Designing a minibinder against an Alcanivorax gamma-glutamylcyclotransferase family protein

An arginine on a loop is the landmark of this site, with a second arginine beside it and helices nearby that offer histidine, tyrosine and leucine side chains. The target is a gamma-glutamylcyclotransferase family protein from Alcanivorax, and the binder is a helical protein of 88 residues. Every structure and outcome here is computed, and nothing has been measured.

Target sequence: MLVFVYGTLKRGDSNHHYLRRARFVGESLSPPHFQLFDLGAYPGAWMPGEECLQGEVYEVGALTLASLDHLEEVPRVYRRETLQTEYGEAFVYVLQRMPRGARRCRSGCWKGSE

Starting binder: MTEEEEDAEVNRVLLIVIKEHLAMYKRDLARLRAGESVKGLDLAEAKKLKKDHEDALEEYKDDPKLAEKRATIKKVLVVLDKIIAVLQ

Predicted starting complex, target first:
Amino acid sequence: MLVFVYGTLKRGDSNHHYLRRARFVGESLSPPHFQLFDLGAYPGAWMPGEECLQGEVYEVGALTLASLDHLEEVPRVYRRETLQTEYGEAFVYVLQRMPRGARRCRSGCWKGSE
Amino acid sequence: MTEEEEDAEVNRVLLIVIKEHLAMYKRDLARLRAGESVKGLDLAEAKKLKKDHEDALEEYKDDPKLAEKRATIKKVLVVLDKIIAVLQ
Repeated sequence: MLVFVYGTLKRGDSNHHYLRRARFVGESLSPPHFQLFDLGAYPGAWMPGEECLQGEVYEVGALTLASLDHLEEVPRVYRRETLQTEYGEAFVYVLQRMPRGARRCRSGCWKGSE
Repeated sequence: MTEEEEDAEVNRVLLIVIKEHLAMYKRDLARLRAGESVKGLDLAEAKKLKKDHEDALEEYKDDPKLAEKRATIKKVLVVLDKIIAVLQ
């Protein structure tokens, strides 16, 4: 299974250790269907939107995927959707609700929680 | 966090989710034995889940800190084998 990550799971970010044993497939730019919000400690993608997300794709098994669902508080906070990448179809975590009062992340790029 | 603290966090979360999955697969098995279908759980999916858990078990071998996780995965594999037998 493939997972597209755009926030705290990216290399060098605060939750990347959940993917430490996963195979890194490559960097990827999502289709232009999202808005990216800065929620403080982490970002959140919302669909629909018109922006691409700058992300990374990993190959994961069922246990790693379950740990990511737990981390993302699926289905309460996030839901899993699918998107096309140059590596194939991947899961992506998007917000269940559009956040009110949150700032937009420019260019679909998360810079980390600092 | 140190690498040791990060590993401990991931291992704690994995154990939680494996235990939740074990309970879910036991309920799925009971439903299948009662003649019900379980959405998203056909023979191909059950074999894929088995493969994923076998791979995880191999990855975690020889680490005494992971003994409970290995034991729980082995319980999952027993249930998945029973699910596969019902779906065949």

On the binder's first helix, Glu6 and Asp7 form salt bridges with target Arg20, while Glu9 and Val10 meet target Tyr18. Further along, binder Val13, Leu14, Val17 and Ile18 cover the target helix from Leu63 to His70. The second helix also touches target Leu63, and its Glu59 pairs with target Arg21. Each candidate adds mutations to the incumbent, the best binder so far.

Problem: What does p.Glu3Leu/p.Glu9Arg do in the first helix?

Solution: It ranks far worse, and no reliable complex is predicted. Binder Glu3 only grazes target Arg20, whereas Glu9 hydrogen bonds to target Tyr18. Placing arginine near an already positive patch may be the greater cost, but the mutations are not separated.

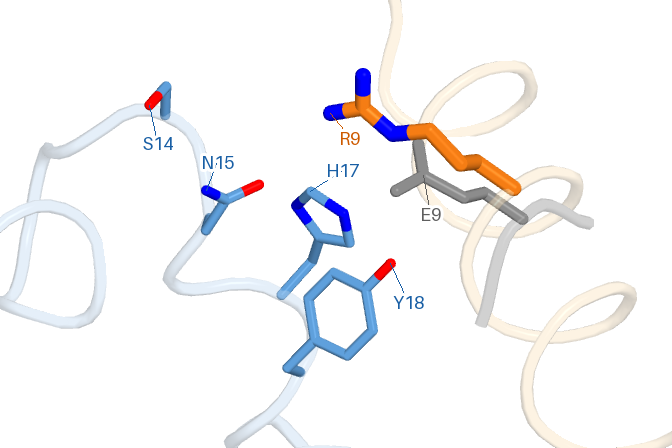
Mutation p.Glu9Arg, with the old side chain gray, the new one orange, and target Ser14, Asn15, His17 and Tyr18 blue. Here and below, any dashes link polar atoms that lie close in one sampled model; the discussion ignores those that don't recur across predictions.

Problem: How does p.Ile18Val/p.Glu59Lys fare?

Solution: It comes out far behind in the prediction, without a dependable binding position. Valine shortens a side chain resting on target Leu63, and lysine reverses the charge that pairs with target Arg21. Either could hurt.

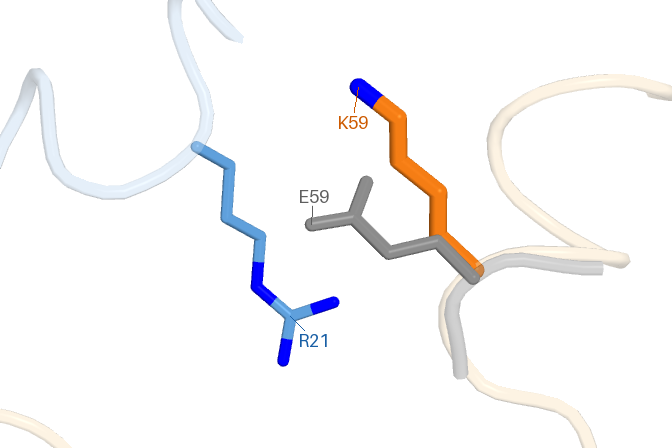
Mutation p.Glu59Lys beside target Arg21.

Problem: What follows from p.Met1Arg/p.Leu14Ile?

Solution: This candidate ranks better and becomes the incumbent. Binder Met1 brushes target His17, but Arg1 has no lasting partner. Binder Ile14, branching closer to the backbone than leucine, keeps target Leu63 and loses Ser67. Elsewhere, binder Glu3 settles against target Arg20 and binder Glu9 gains a hydrogen bond to target His17, so the helix may simply sit better.

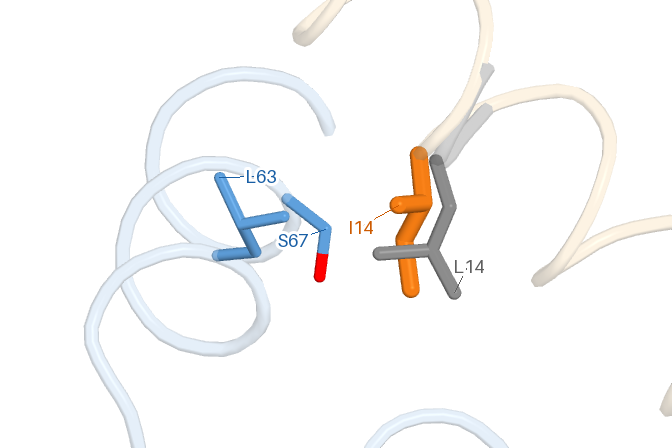
Mutation p.Leu14Ile with target Leu63 and Ser67.

Problem: Where does p.Val17Ile/p.Glu59Lys rank?

Solution: It is far inferior by the score, and its placement is uncertain. Binder Val17 lies against target Ala66 and His70, but isoleucine's fit cannot be judged here. Lysine again replaces the salt bridge to target Arg21, suggesting charge repulsion.

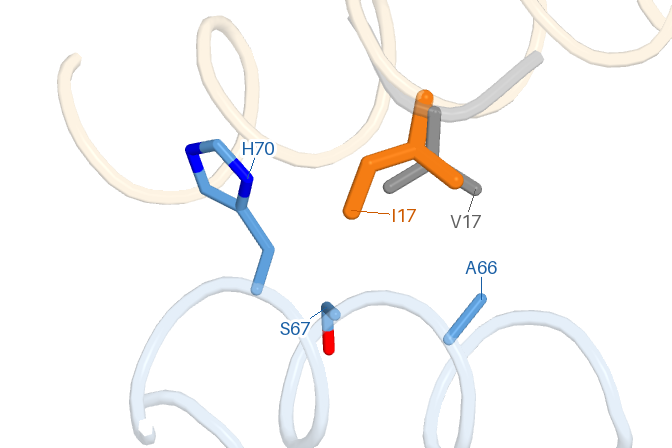
Mutation p.Val17Ile with target Ala66, Ser67 and His70.

Problem: What is the effect of p.Glu3Leu/p.Asp7Glu?

Solution: The predicted effect is negative. Both new side chains merely skim target Arg20, losing the packing of binder Glu3 and the salt bridge of Asp7. Glutamate keeps aspartate's charge but adds a carbon, so reach may matter too.

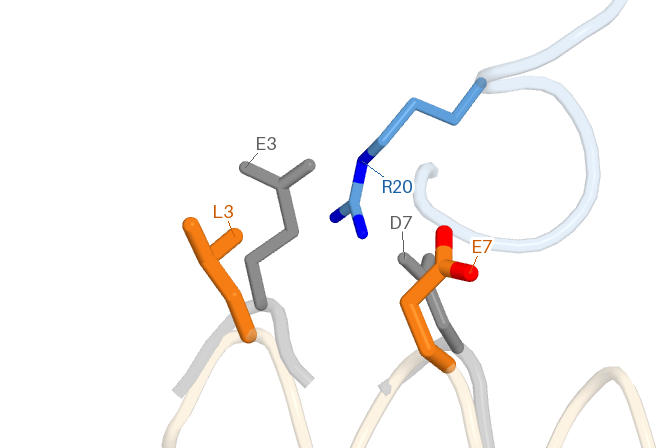
Mutations p.Glu3Leu/p.Asp7Glu around target Arg20.

Problem: How does p.Arg1Val/p.Val10Ile compare?

Solution: It ranks far worse. Binder position 1 stays unengaged, while Ile10 keeps target His17 but loses Tyr18. Packing also disappears between binder Glu3 and target Arg20, and between binder Ile14 and target Leu63, as though the extra bulk displaces the helix.

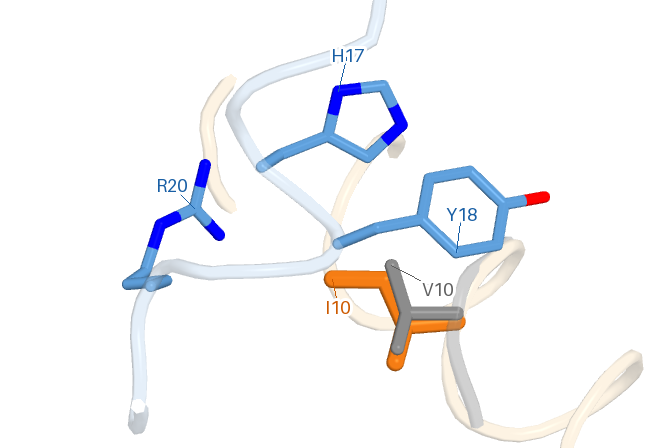
Mutation p.Val10Ile with target His17, Tyr18 and Arg20.

Problem: What happens with p.Val17Ile/p.Glu45Lys?

Solution: It is superior by the score, and both mutations carry forward. Binder Ile17 keeps target Ala66 and exchanges His70 for Ser67, which binder Ile14 now also touches. Position 45, on the binder's second helix, has no stable target contact before or after. Snugger packing is a plausible cause, though the charge change may contribute.

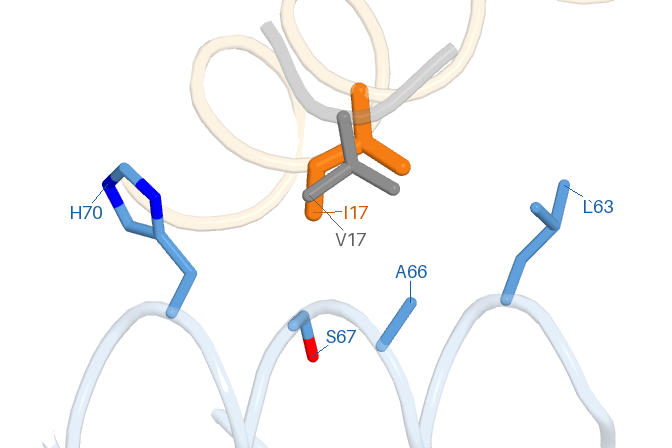
Mutation p.Val17Ile among target Leu63, Ala66, Ser67 and His70.

Problem: What does p.Ala56Ser/p.Glu59Leu do in the second helix?

Solution: It comes out behind in the prediction. Binder Ser56 still meets target Leu63, but brings a hydroxyl to a greasy partner. Binder Leu59 retains a backbone hydrogen bond with target Arg21 and loses the salt bridge. Binder Asp63 pairs with that arginine instead, apparently without making up the difference.

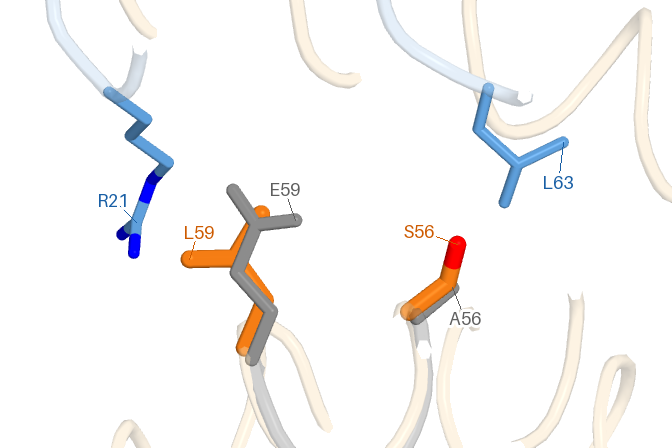
Mutations p.Ala56Ser/p.Glu59Leu with target Arg21 and Leu63.

Problem: How does p.Val10Leu/p.Ile14Leu perform?

Solution: It ranks worse. Both leucines keep their predecessors' target partners, His17 and Tyr18 for one and Leu63 and Ser67 for the other. Binder Glu9 stops packing against target Tyr18, but the contacts otherwise explain little.

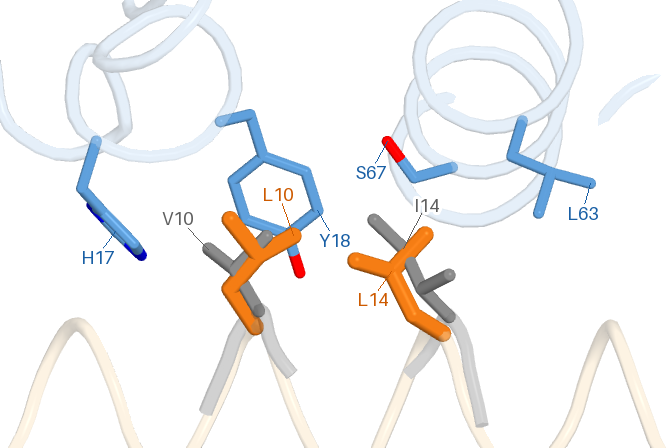
Mutations p.Val10Leu/p.Ile14Leu with target His17, Tyr18, Leu63 and Ser67.

Problem: What comes of p.Asp7Ala/p.Ile17Val?

Solution: The candidate is inferior by the score. Alanine cannot form a salt bridge with target Arg20, and binder Glu6 loses its own as well. Binder Val17 returns from target Ser67 to His70, and binder Ile14 also leaves that serine. New packing by binder Glu59 and Ile73 seems insufficient compensation.

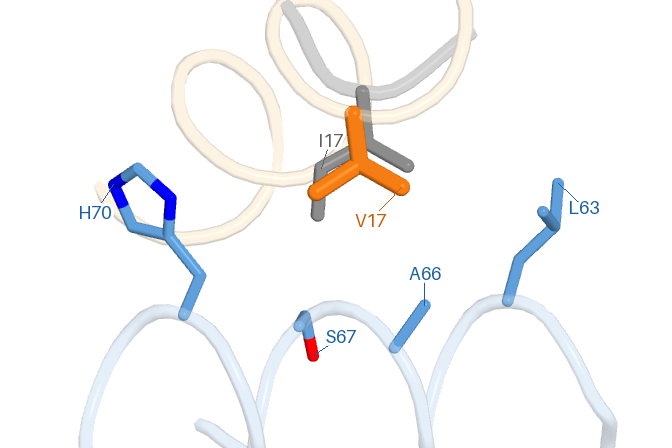
Mutation p.Ile17Val with target Leu63, Ala66, Ser67 and His70.

Problem: Where does p.Asp7Gln/p.Tyr60Lys land?

Solution: The predicted effect is strongly negative, leaving no trustworthy complex. Glutamine removes a charge facing target Arg20, while lysine replaces a second-helix ring lying on target Leu63. Both the charged and the hydrophobic patch probably suffer.

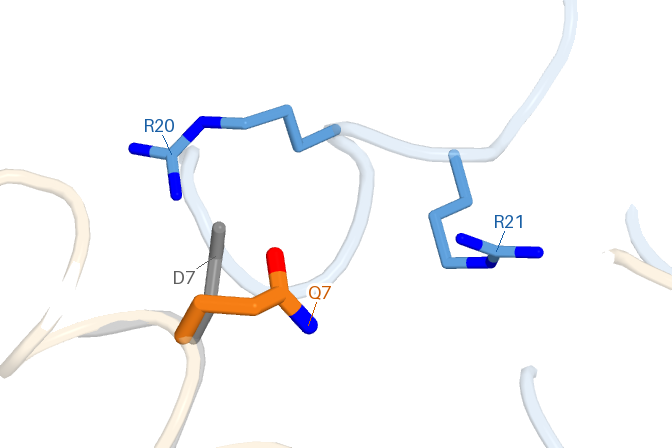
Mutation p.Asp7Gln, overlaid on the incumbent's pose, near target Arg20 and Arg21.

Problem: What about p.Ile17Val/p.Asp63Leu?

Solution: It ranks worse. The new leucine, in a binder loop, leans on target Arg21, which the aspartate hardly reaches. However, binder Val17 holds only target Ala66, and binder Ile14 loses target Leu63 and Ser67. Isoleucine at 17 may help seat its neighbour.

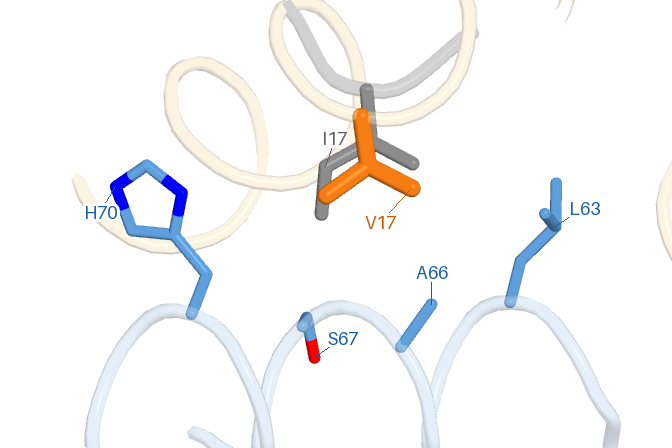
Mutation p.Ile17Val facing target Leu63, Ala66, Ser67 and His70.

Problem: How does p.Glu59Arg/p.Ile73Trp turn out?

Solution: It comes out far behind in the prediction, with no settled arrangement. Arginine puts a like charge opposite target Arg21. Tryptophan adds bulk on the third helix, where binder Ile73 just reaches target Leu63. Repulsion, crowding or both could be responsible.

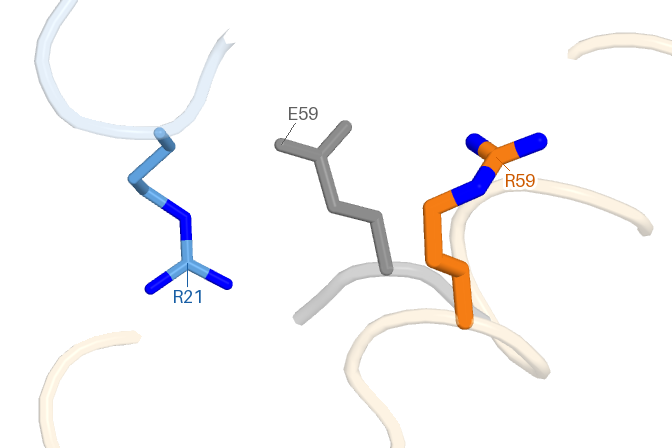
Mutation p.Glu59Arg, overlaid on the incumbent's pose, beside target Arg21.

Problem: What does p.Glu3Tyr/p.Ile17Leu bring?

Solution: It ranks about level, so the incumbent stays. Binder Tyr3 maintains packing with target Arg20 and adds a backbone hydrogen bond, while binder Leu17 keeps target Ala66 and Ser67. Binder Ile73 gains target Leu63 as binder Val13 loses target Ser67, so the changes may cancel.

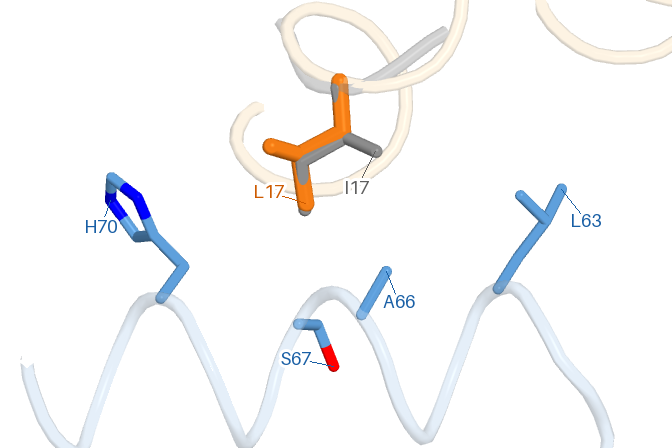
Mutation p.Ile17Leu with target Leu63, Ala66, Ser67 and His70.

Problem: How does p.Glu6Lys/p.Glu59Arg fare?

Solution: It is far inferior by the score and cannot be placed reliably. The original glutamates pair with target Arg20 and Arg21 respectively, so making both positive probably turns attraction into repulsion.

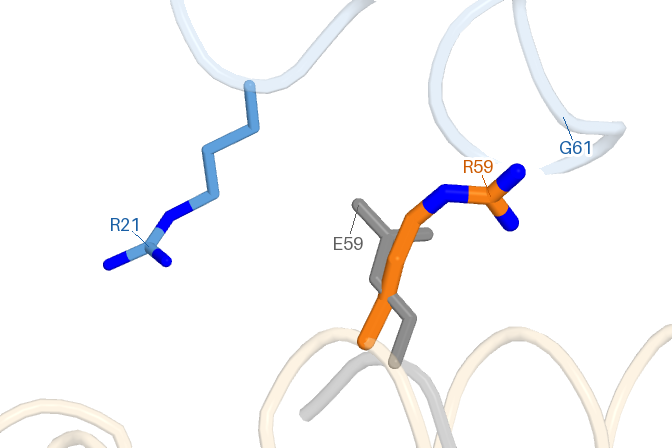
Mutation p.Glu59Arg with target Arg21 and Gly61.

Problem: What results from p.Asp7Lys/p.Ile18Val?

Solution: It ranks far worse, and no convincing complex emerges. Lysine reverses a charge paired with target Arg20, and valine offers less surface to target Leu63. Since p.Ile18Val again accompanies a charge reversal, its own cost is unknown.

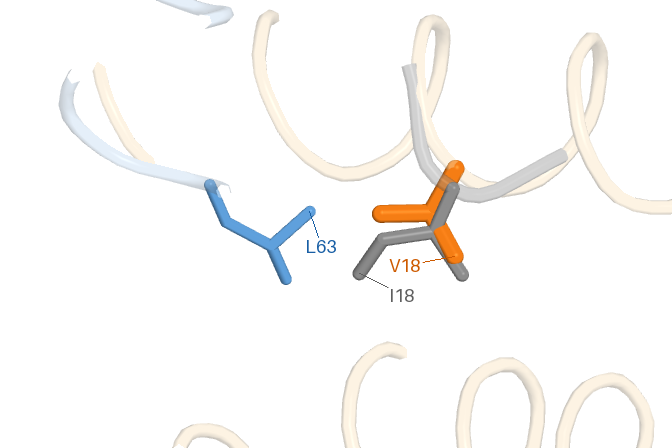
Mutation p.Ile18Val, overlaid on the incumbent's pose, beside target Leu63.

Problem: Where does p.Glu3Asp/p.Glu59Ile stand?

Solution: The predicted effect is strongly negative. Binder Asp3 gains a salt bridge to target Arg20, and binder Asp63 gains one to target Arg21. Yet binder Ile59 loses both the salt bridge and the backbone hydrogen bond to that second arginine, suggesting that charge pairs are not interchangeable.

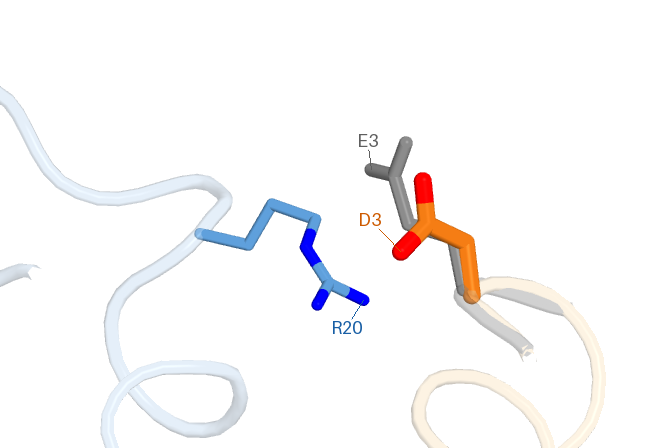
Mutation p.Glu3Asp beside target Arg20.

Problem: What is the effect of p.Glu9Leu/p.Asp63Lys?

Solution: It comes out far behind in the prediction, with its position unresolved. Leucine cannot reproduce the hydrogen bonds from binder Glu9 to target His17 and Tyr18, and lysine brings positive charge near target Arg21. Both are plausible liabilities.

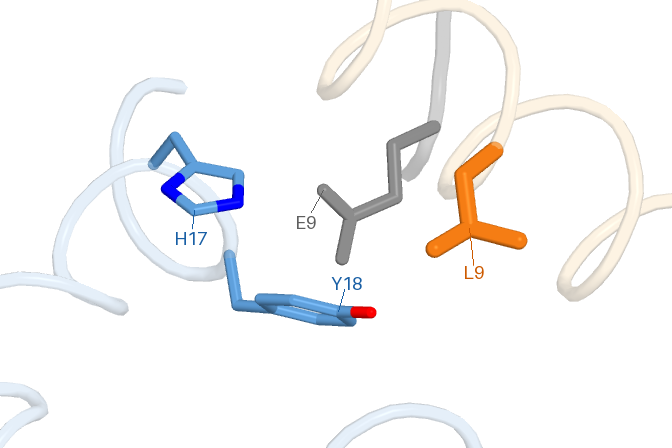
Mutation p.Glu9Leu, overlaid on the incumbent's pose, with target His17 and Tyr18.

Problem: How does p.Asp7Glu/p.Ala56Tyr compare?

Solution: It ranks far worse. Binder Tyr56 stays against target Leu63 and hydrogen bonds to its backbone, but binder Glu7 again misses the salt bridge to target Arg20. Binder Glu3 and Asp52 lose their packing, and Glu59 its backbone hydrogen bond, so the large ring may be prying the surfaces apart.

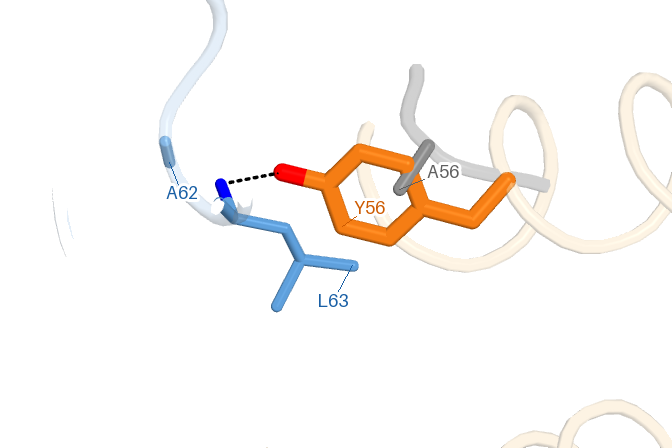
Mutation p.Ala56Tyr with target Ala62 and Leu63.

The best design overall carries p.Met1Arg/p.Leu14Ile/p.Val17Ile/p.Glu45Lys. It ranks far better than the start, and its interface is predicted with confidence.

Final binder: RTEEEEDAEVNRVILIIIKEHLAMYKRDLARLRAGESVKGLDLAKAKKLKKDHEDALEEYKDDPKLAEKRATIKKVLVVLDKIIAVLQ

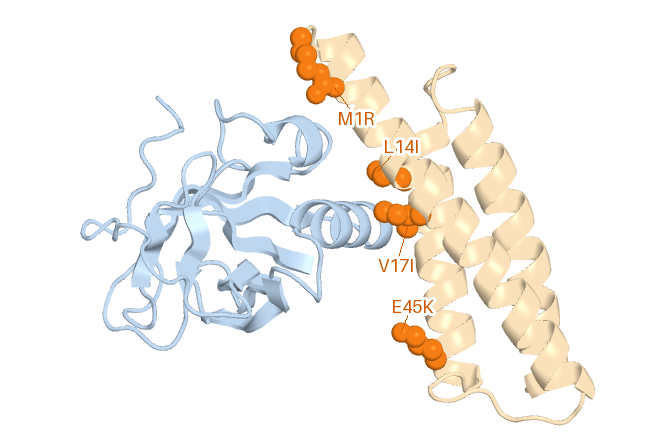
The whole final complex, with the target pale blue, the binder pale orange and side chains that differ from the start as orange spheres.

The predictions favor acidic side chains opposite the target's arginines: binder Glu6 and Asp7 for Arg20, and binder Glu59 for Arg21. Every candidate replacing Asp7 or Glu59 falls behind, although each carries a second mutation. At target His17 and Tyr18, they favor a hydrogen-bonding Glu9 beside a compact Val10 on the binder.

Around target Leu63, Ala66 and Ser67, the favored binder surface is hydrophobic: isoleucine at 14, isoleucine or perhaps leucine at 17, and the retained Val13, Ile18, Ala56 and Tyr60. The changes to avoid, on these predictions, are positive charge facing the arginine loop, loss of the acids that pair with it, and extra bulk at binder positions 10 and 56.